Researcher: An arginine juts from a loop at the binding site of our target, a DUF4440 domain-containing protein from Klebsiella.

The target sequence is: MNPWIQEVIDAHVIIEQWLGRKEGSAQALMSRFAQEFTMVPISGAKMDYPTVSGFFHSAGGSRPGLSIVVDNAQVLSEWQDGGAVLYRESQTLPEQGEVVRWSTAIFQRIEGKILWRHLQETRIG

The starting minibinder, 88 residues long, is: QRPLTLEEASQDFFRKLDRVFGRGIRDPRSPEIREARRALDVLREAARREQPSPEERRAIIAFYAQALVEQAGYPPAEAARRAQRLLQ

A model of the two together, with the target as the first chain:
Amino acid sequence: MNPWIQEVIDAHVIIEQWLGRKEGSAQALMSRFAQEFTMVPISGAKMDYPTVSGFFHSAGGSRPGLSIVVDNAQVLSEWQDGGAVLYRESQTLPEQGEVVRWSTAIFQRIEGKILWRHLQETRIG
Amino acid sequence: QRPLTLEEASQDFFRKLDRVFGRGIRDPRSPEIREARRALDVLREAARREQPSPEERRAIIAFYAQALVEQAGYPPAEAARRAQRLLQ
Repeated sequence: MNPWIQEVIDAHVIIEQWLGRKEGSAQALMSRFAQEFTMVPISGAKMDYPTVSGFFHSAGGSRPGLSIVVDNAQVLSEWQDGGAVLYRESQTLPEQGEVVRWSTAIFQRIEGKILWRHLQETRIG
Repeated sequence: QRPLTLEEASQDFFRKLDRVFGRGIRDPRSPEIREARRALDVLREAARREQPSPEERRAIIAFYAQALVEQAGYPPAEAARRAQRLLQ
């Protein structure tokens, strides 16, 4: 499997475990992110690395029963030390239902380690 | 017995809030809303005690704003305004 797509999948397994079941740790999750990481989530509020770190620290176990499905992942561009992936993400909560988004993730490789550099999410619906 | 840390209080509050939003509970007398309000008091007390940095405060506020958009259907600008009062 393409290593950028594999990281998209692996990270979402960890996010599901942390947010849904409080398994793992926010620290372990954040180790996958570059210090200059930024994202624009479906709320439209740009977040930097420290804000995303606090976001995950505040949220362990806060979404009981969360199920995350990643599909339709495709490499948009790839270079020696980075790549960009477009993928679809469905988040389902038992009493809330499903929220679906398309996401573009940009990665960088530093000293052999794949790190999230930027994430843009757009909600479907 | 031991007071919750800010991290623990945040996680507990947001878990209880998830139940309120997920079930569409609006009656302020409901057990779920009363429980969420008590958890909010605990969160605010933890914030007063620990004196988190402005950055740490912004992160908690951001999660609340995100939950208002994702789970309660607030427009983003309204969610942001409401979230600013979370830790006051």

How does the binder sit around that arginine?

Modeller: Every structure and outcome here is computed, so the verdicts reflect predictions rather than measured affinities. That arginine is target Arg63. Together with target Arg101, it forms salt bridges with Glu70 on the binder's third helix. On the same helix, Phe63 and Gln66 rest against target Phe55. The binder's first helix runs past target His57 and Ser58, where its Gln11 makes hydrogen bonds. Each candidate carries one swap made on the best design so far, the incumbent, and is compared with it.

Researcher: Is the p.Asp18Asn candidate a poorer binder than the starting design?

Modeller: No, it is predicted to be a far better binder. Asp18, on the binder's first helix, only grazes the target. Asn18 lies against target Arg63 and hydrogen-bonds to target Gln96 through both backbone and side chain, although binder Gln71 loses its packing there. An amide can donate hydrogen bonds where a carboxylate cannot, which may explain the gain. This becomes the incumbent.

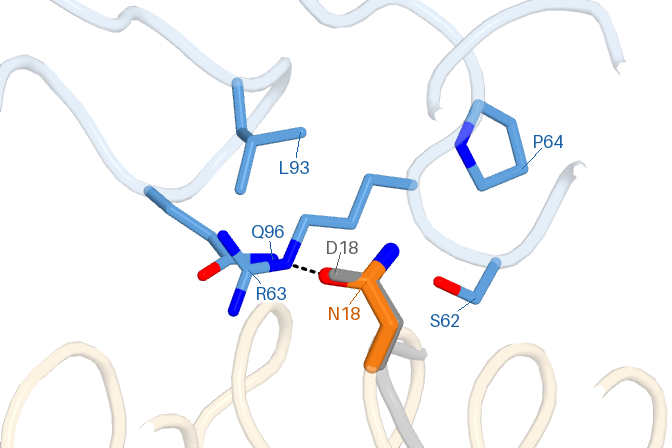
The p.Asp18Asn swap, with the old side chain in gray, the new one in orange, and target Ser62, Arg63, Pro64, Leu93 and Gln96 in blue. Throughout, dashed lines are the polar contacts of just the one model drawn; the text follows the consensus of the predictions, so the two can differ.

Researcher: Does p.Arg58Glu weaken the interaction?

Modeller: No, the modelled interaction is essentially unaffected. Arg58, on the binder's third helix, just brushes target Thr51, and glutamate finds no lasting partner, so reversing the charge seems to disturb little. The incumbent stays.

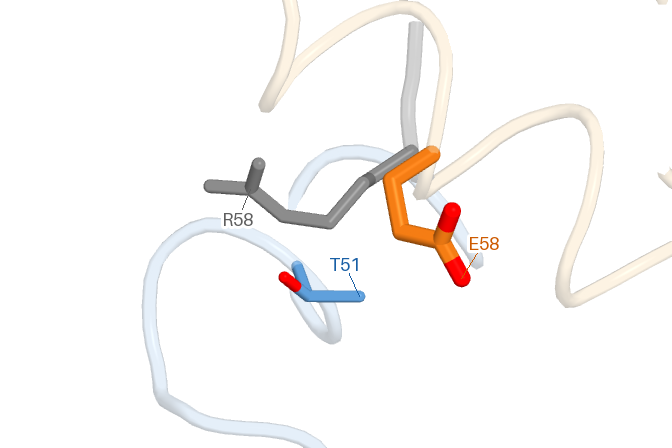
The p.Arg58Glu swap beside target Thr51.

Researcher: I'm worried p.Phe63Trp might wreck binding. Should I be?

Modeller: Yes, binding is predicted to worsen sharply. Binder Phe63 nestles against target Phe55 and Ala59, whereas the tryptophan candidate cannot be placed reliably on the target. The double ring may be too large for that space.

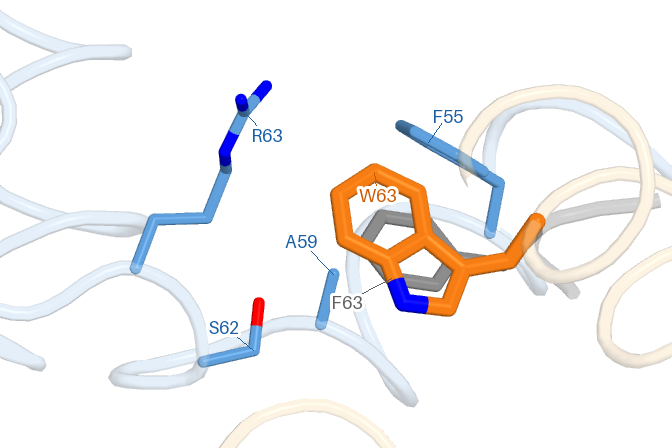
The p.Phe63Trp swap with target Phe55, Ala59, Ser62 and Arg63.

Researcher: Is p.Ala65Arg a poorer binder than the incumbent?

Modeller: No, it is a better binder in the predictions. Ala65, on the binder's third helix, makes no consistent contact. Arginine hydrogen-bonds to the backbone of target Ser43 and leans on target Ala45, so its length apparently brings that loop within reach. The swap is carried forward with Asn18.

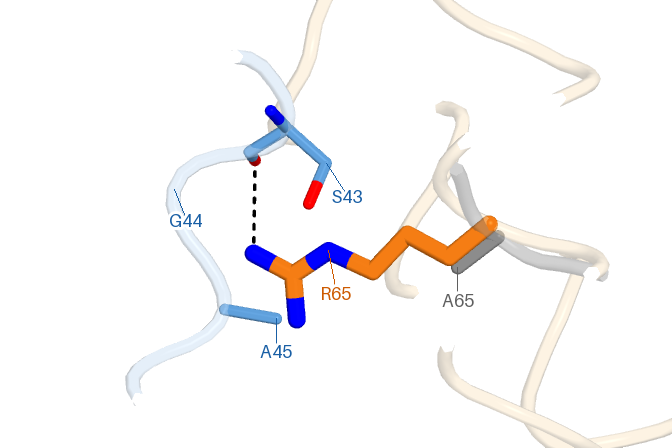
The p.Ala65Arg swap with target Ser43, Gly44 and Ala45.

Researcher: Does p.Ser10Lys weaken the interaction with the target?

Modeller: Yes, it greatly weakens the predicted interaction. Ser10, on the binder's first helix, sits against target Ser58, while lysine holds no stable contact. Binder Glu7 also lets go of target His57, and binder Gln11 loses its hydrogen bond to target Lys22. Binder Gln66 gains some packing, but the long side chain probably unsettles a closely fitting stretch of the first helix.

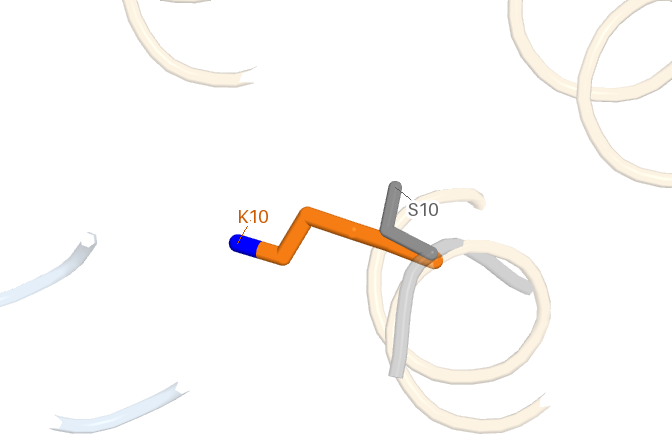
The p.Ser10Lys swap, with the old binder laid onto the new pose and no target residue near enough to draw.

Researcher: Should I worry that p.Glu55Gly might spoil binding?

Modeller: No, it seems to leave predicted binding alone. Glu55, on the binder's third helix, touches target Pro50, and glycine gives that up, which suggests the contact is worth little overall. The incumbent keeps Glu55.

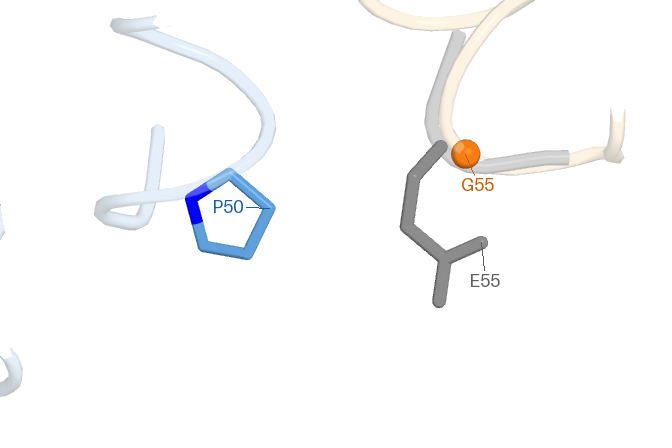
The p.Glu55Gly swap beside target Pro50.

Researcher: Does the reversal p.Asn18Asp make a poorer binder, now that binder Arg65 is present?

Modeller: Yes, a poorer binder is predicted. Asparagine's packing against target Arg63 and its hydrogen bond to target Gln96 give way to glancing contacts. The amide appears to matter in this background too, so Asn18 stays.

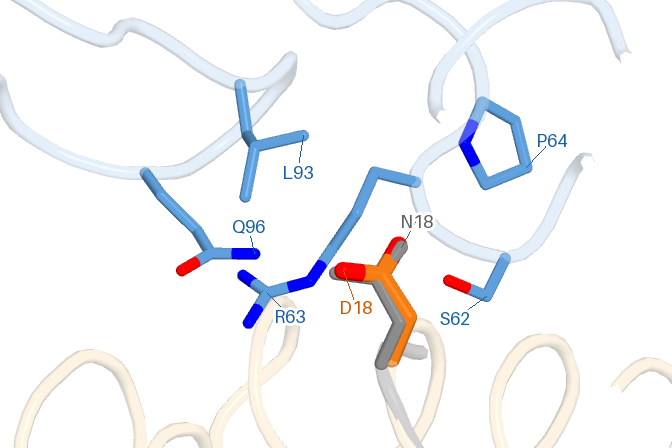
The p.Asn18Asp swap with target Ser62, Arg63, Pro64, Leu93 and Gln96.

Researcher: Does p.Phe63Glu loosen the interaction?

Modeller: Yes, the computed interaction is much weaker. In the incumbent, the ring contacts target Phe55, Ala59 and Arg63; with glutamate, no dependable bound arrangement emerges. Burying a charge against that largely nonpolar patch is probably costly, even with an arginine nearby.

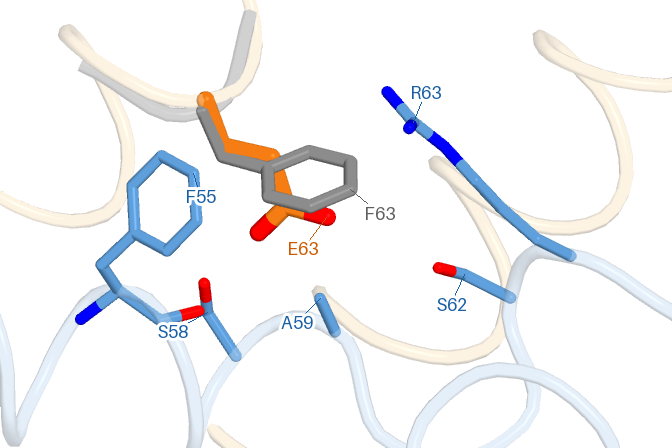
The p.Phe63Glu candidate laid onto the incumbent's pose, with target Phe55, Ala59 and Arg63.

Researcher: I'm concerned p.Arg58Tyr could damage binding. Should I be?

Modeller: Yes, binding is expected to be far worse, and the binder's placement becomes uncertain. The contacts don't explain this, since arginine only skims target Thr51 and glutamate is tolerated in its place. A lightly engaged position need not accept every side chain.

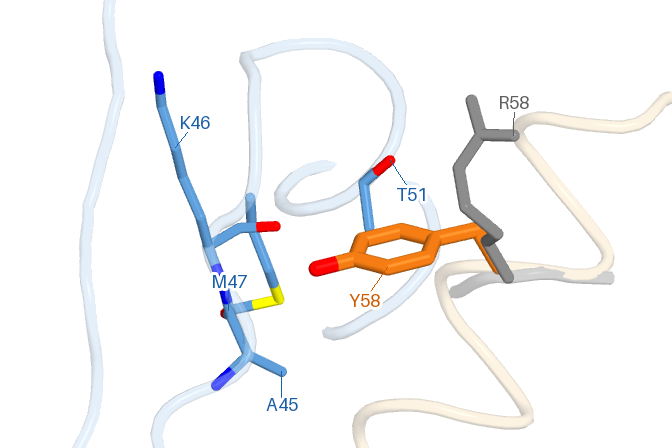
The p.Arg58Tyr candidate laid onto the incumbent's pose, with target Ala45, Lys46, Met47 and Thr51.

Researcher: Is the p.Phe63Tyr candidate a poorer binder than the incumbent?

Modeller: No, it is modelled as a roughly equivalent binder. Tyrosine keeps the contacts with target Phe55 and Ala59 and trades packing against target Arg63 for a hydrogen bond to target Ser62. Elsewhere, binder Asn18 gains a hydrogen bond to the target backbone, while binder Gln11 and Arg65 lose such bonding to target Ser58 and Ser43 respectively. The gains and losses may cancel, and the incumbent stands.

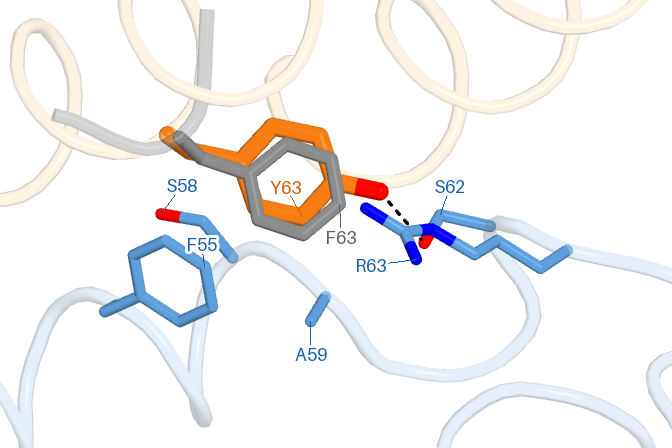
The p.Phe63Tyr swap with target Phe55, Ala59, Ser62 and Arg63.

Researcher: Does p.Glu70Leu weaken the interaction?

Modeller: Yes, it is predicted to weaken it severely. Binder Glu70 rests on target Ile42 and pairs with target Arg63 and Arg101. The leucine candidate has no trustworthy docked position, plausibly because a hydrocarbon leaves those positive charges without a partner.

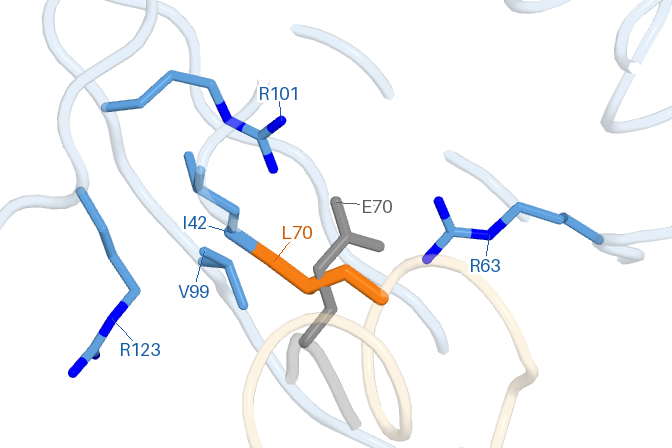
The p.Glu70Leu swap with target Ile42, Arg63, Val99, Arg101 and Arg123.

Researcher: Is there reason to fear for binding with p.Phe63Asp?

Modeller: Yes, predicted binding falls steeply. No reliable complex emerges to replace the one with phenylalanine against target Phe55, Ala59 and Arg63. As with glutamate, the likely trouble is a carboxylate that must shed its water to face nonpolar surface.

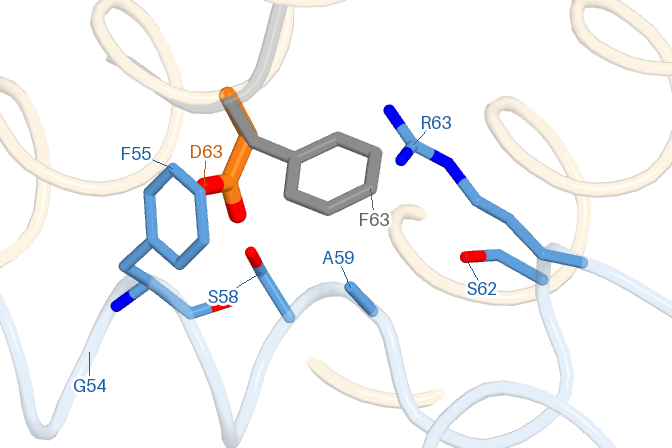
The p.Phe63Asp candidate laid onto the incumbent's pose, with target Gly54, Phe55, Ala59 and Arg63.

Researcher: Is p.Phe63Val a poorer binder than the incumbent?

Modeller: No, it is predicted to be a better binder. Valine still meets target Phe55 and Ala59, though no longer Arg63, and binder Ala62 now settles against target Met47. Binder Gln11 and Phe14 lose some packing, and binder Gln66 loses its hydrogen bond to the backbone of target Ser43. Even so, a compact nonpolar side chain may let the third helix seat more comfortably. Val63 joins Asn18 and Arg65 in the incumbent.

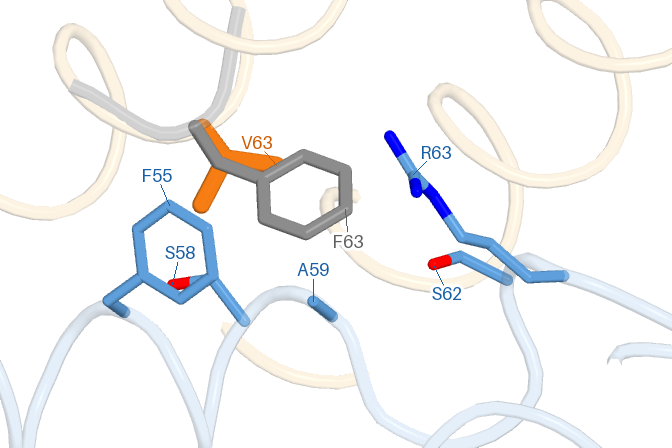
The p.Phe63Val swap with target Phe55, Ala59, Ser62 and Arg63.

Researcher: Does p.Glu70Gln weaken the binder's hold on the target?

Modeller: Yes, the modelled hold is far weaker, with no well-defined binding position. Glutamine is nearly the same shape as glutamate but cannot form the salt bridges to target Arg63 and Arg101. Taken with the leucine result, this points to a need for the negative charge itself.

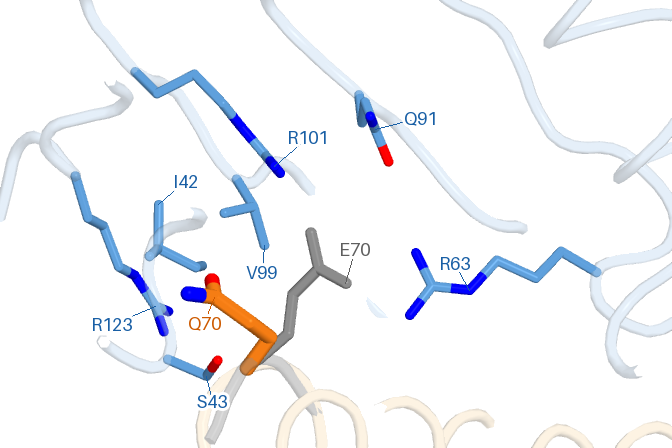
The p.Glu70Gln candidate laid onto the incumbent's pose, with target Ile42, Arg63, Arg101 and Arg123.

Researcher: I'm worried p.Gln66Lys might ruin binding. Should I be?

Modeller: Yes, binding is predicted to suffer badly. Binder Gln66 hydrogen-bonds to target Ser43 and lies against target Phe55, while the lysine candidate finds no convincing fit. Lysine cannot accept hydrogen bonds, and its positive charge may be unwelcome near target Arg101.

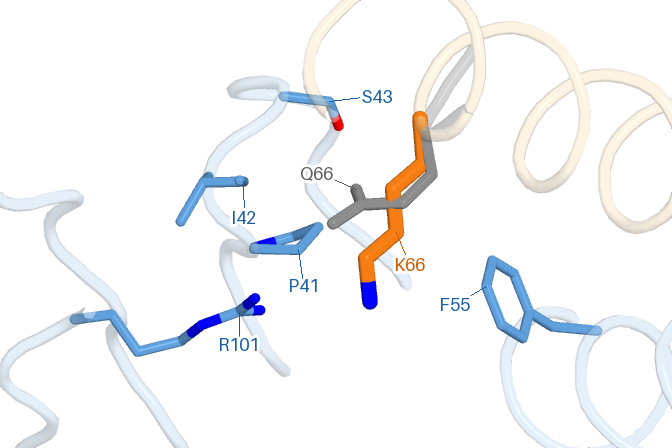
The p.Gln66Lys candidate laid onto the incumbent's pose, with target Pro41, Ile42, Ser43, Phe55 and Arg101.

Researcher: Is the p.Gln11Thr candidate a poorer binder?

Modeller: Yes, a much poorer one by prediction. Binder Gln11 hydrogen-bonds to target Lys22 and the backbone of target His57, and fits against target Ser58 and Gly60. Threonine bonds only to the backbone of Ser58, and binder Glu7 loses its hydrogen bond to His57. Although binder Arg15 gains a bond to the backbone of target Gly61, threonine seems too short to sustain the network.

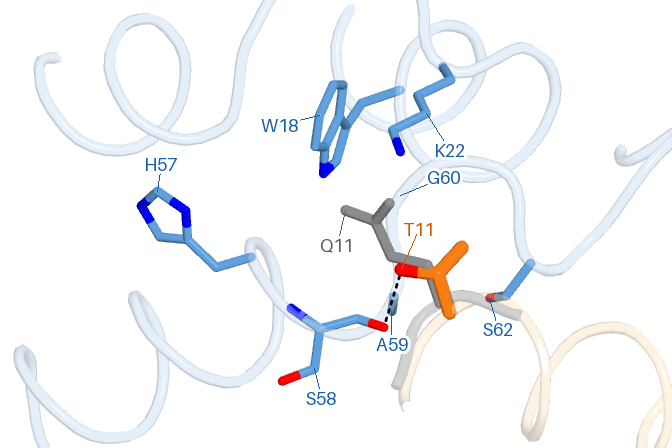
The p.Gln11Thr swap with target Trp18, Lys22, His57, Ser58 and Gly60.

Researcher: Does p.Phe14His weaken the interaction?

Modeller: Yes, it weakens the computed interaction. At this spot on the binder's first helix, either ring only grazes target Ser58 and Ser62, so direct contacts offer no explanation. Binder Ser10 gains a hydrogen bond to the backbone of target Ser58 while binder Ala62 leaves target Met47, which could reflect a shift in seating.

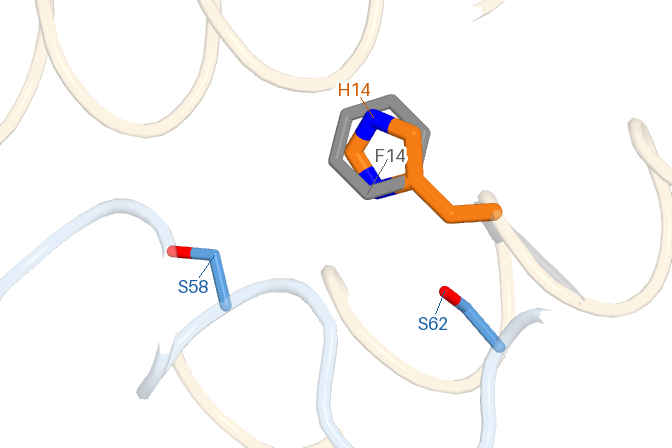
The p.Phe14His swap with target Ser58 and Ser62.

Researcher: Should I worry about what p.Asn18Lys does to binding?

Modeller: Yes, binding is expected to worsen greatly. Asparagine hydrogen-bonds to target Gln96, whereas the lysine candidate cannot be positioned with any assurance. A long, positive side chain may sit badly near target Arg63, and like aspartate it lacks the amide.

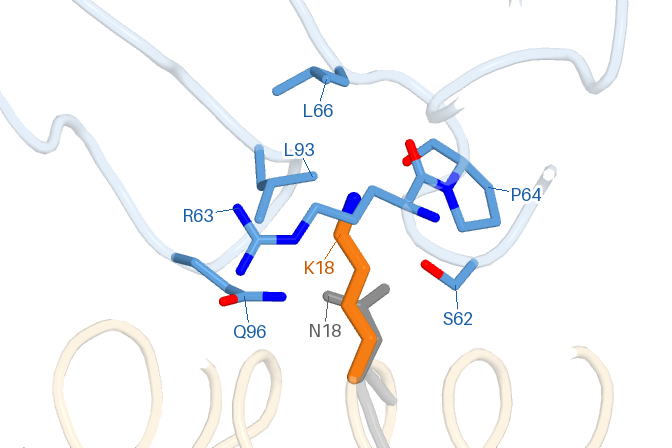
The p.Asn18Lys candidate laid onto the incumbent's pose, with target Arg63, Pro64, Leu93 and Gln96.

Researcher: Which design comes out best overall?

Modeller: The one carrying p.Asp18Asn, p.Ala65Arg and p.Phe63Val. It is predicted to bind far better than the start, and its interface is modelled with confidence.

Its sequence is: QRPLTLEEASQDFFRKLNRVFGRGIRDPRSPEIREARRALDVLREAARREQPSPEERRAIIAVYRQALVEQAGYPPAEAARRAQRLLQ

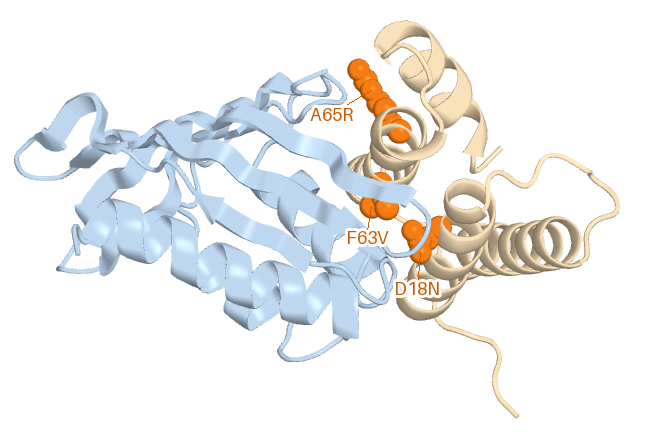
The whole final complex, with the target in pale blue, the binder in pale orange and the side chains that differ from the start as orange spheres.

Researcher: What does this target want from a binder?

Modeller: On the binder's third helix, the predictions favor a negative charge at position 70, facing target Arg63 and Arg101, and glutamine at 66, between target Ser43 and Phe55. Position 63 does best with a compact nonpolar side chain against target Phe55 and Ala59: valine leads, with phenylalanine and tyrosine behind it. Arginine at 65 adds reach to the backbone of target Ser43.

On the first helix, they favor amides that hydrogen-bond to the target, with glutamine at 11 for target Lys22 and His57, and asparagine at 18 for target Gln96. They also prefer a small serine at 10, and phenylalanine over histidine at 14. Binder Glu55, on the third helix, appears dispensable.

The predictions argue against neutralizing binder position 70, shortening 11, or putting tryptophan or an acid at 63. They also disfavor either charge at 18, lysine at 10 or 66, and tyrosine at 58.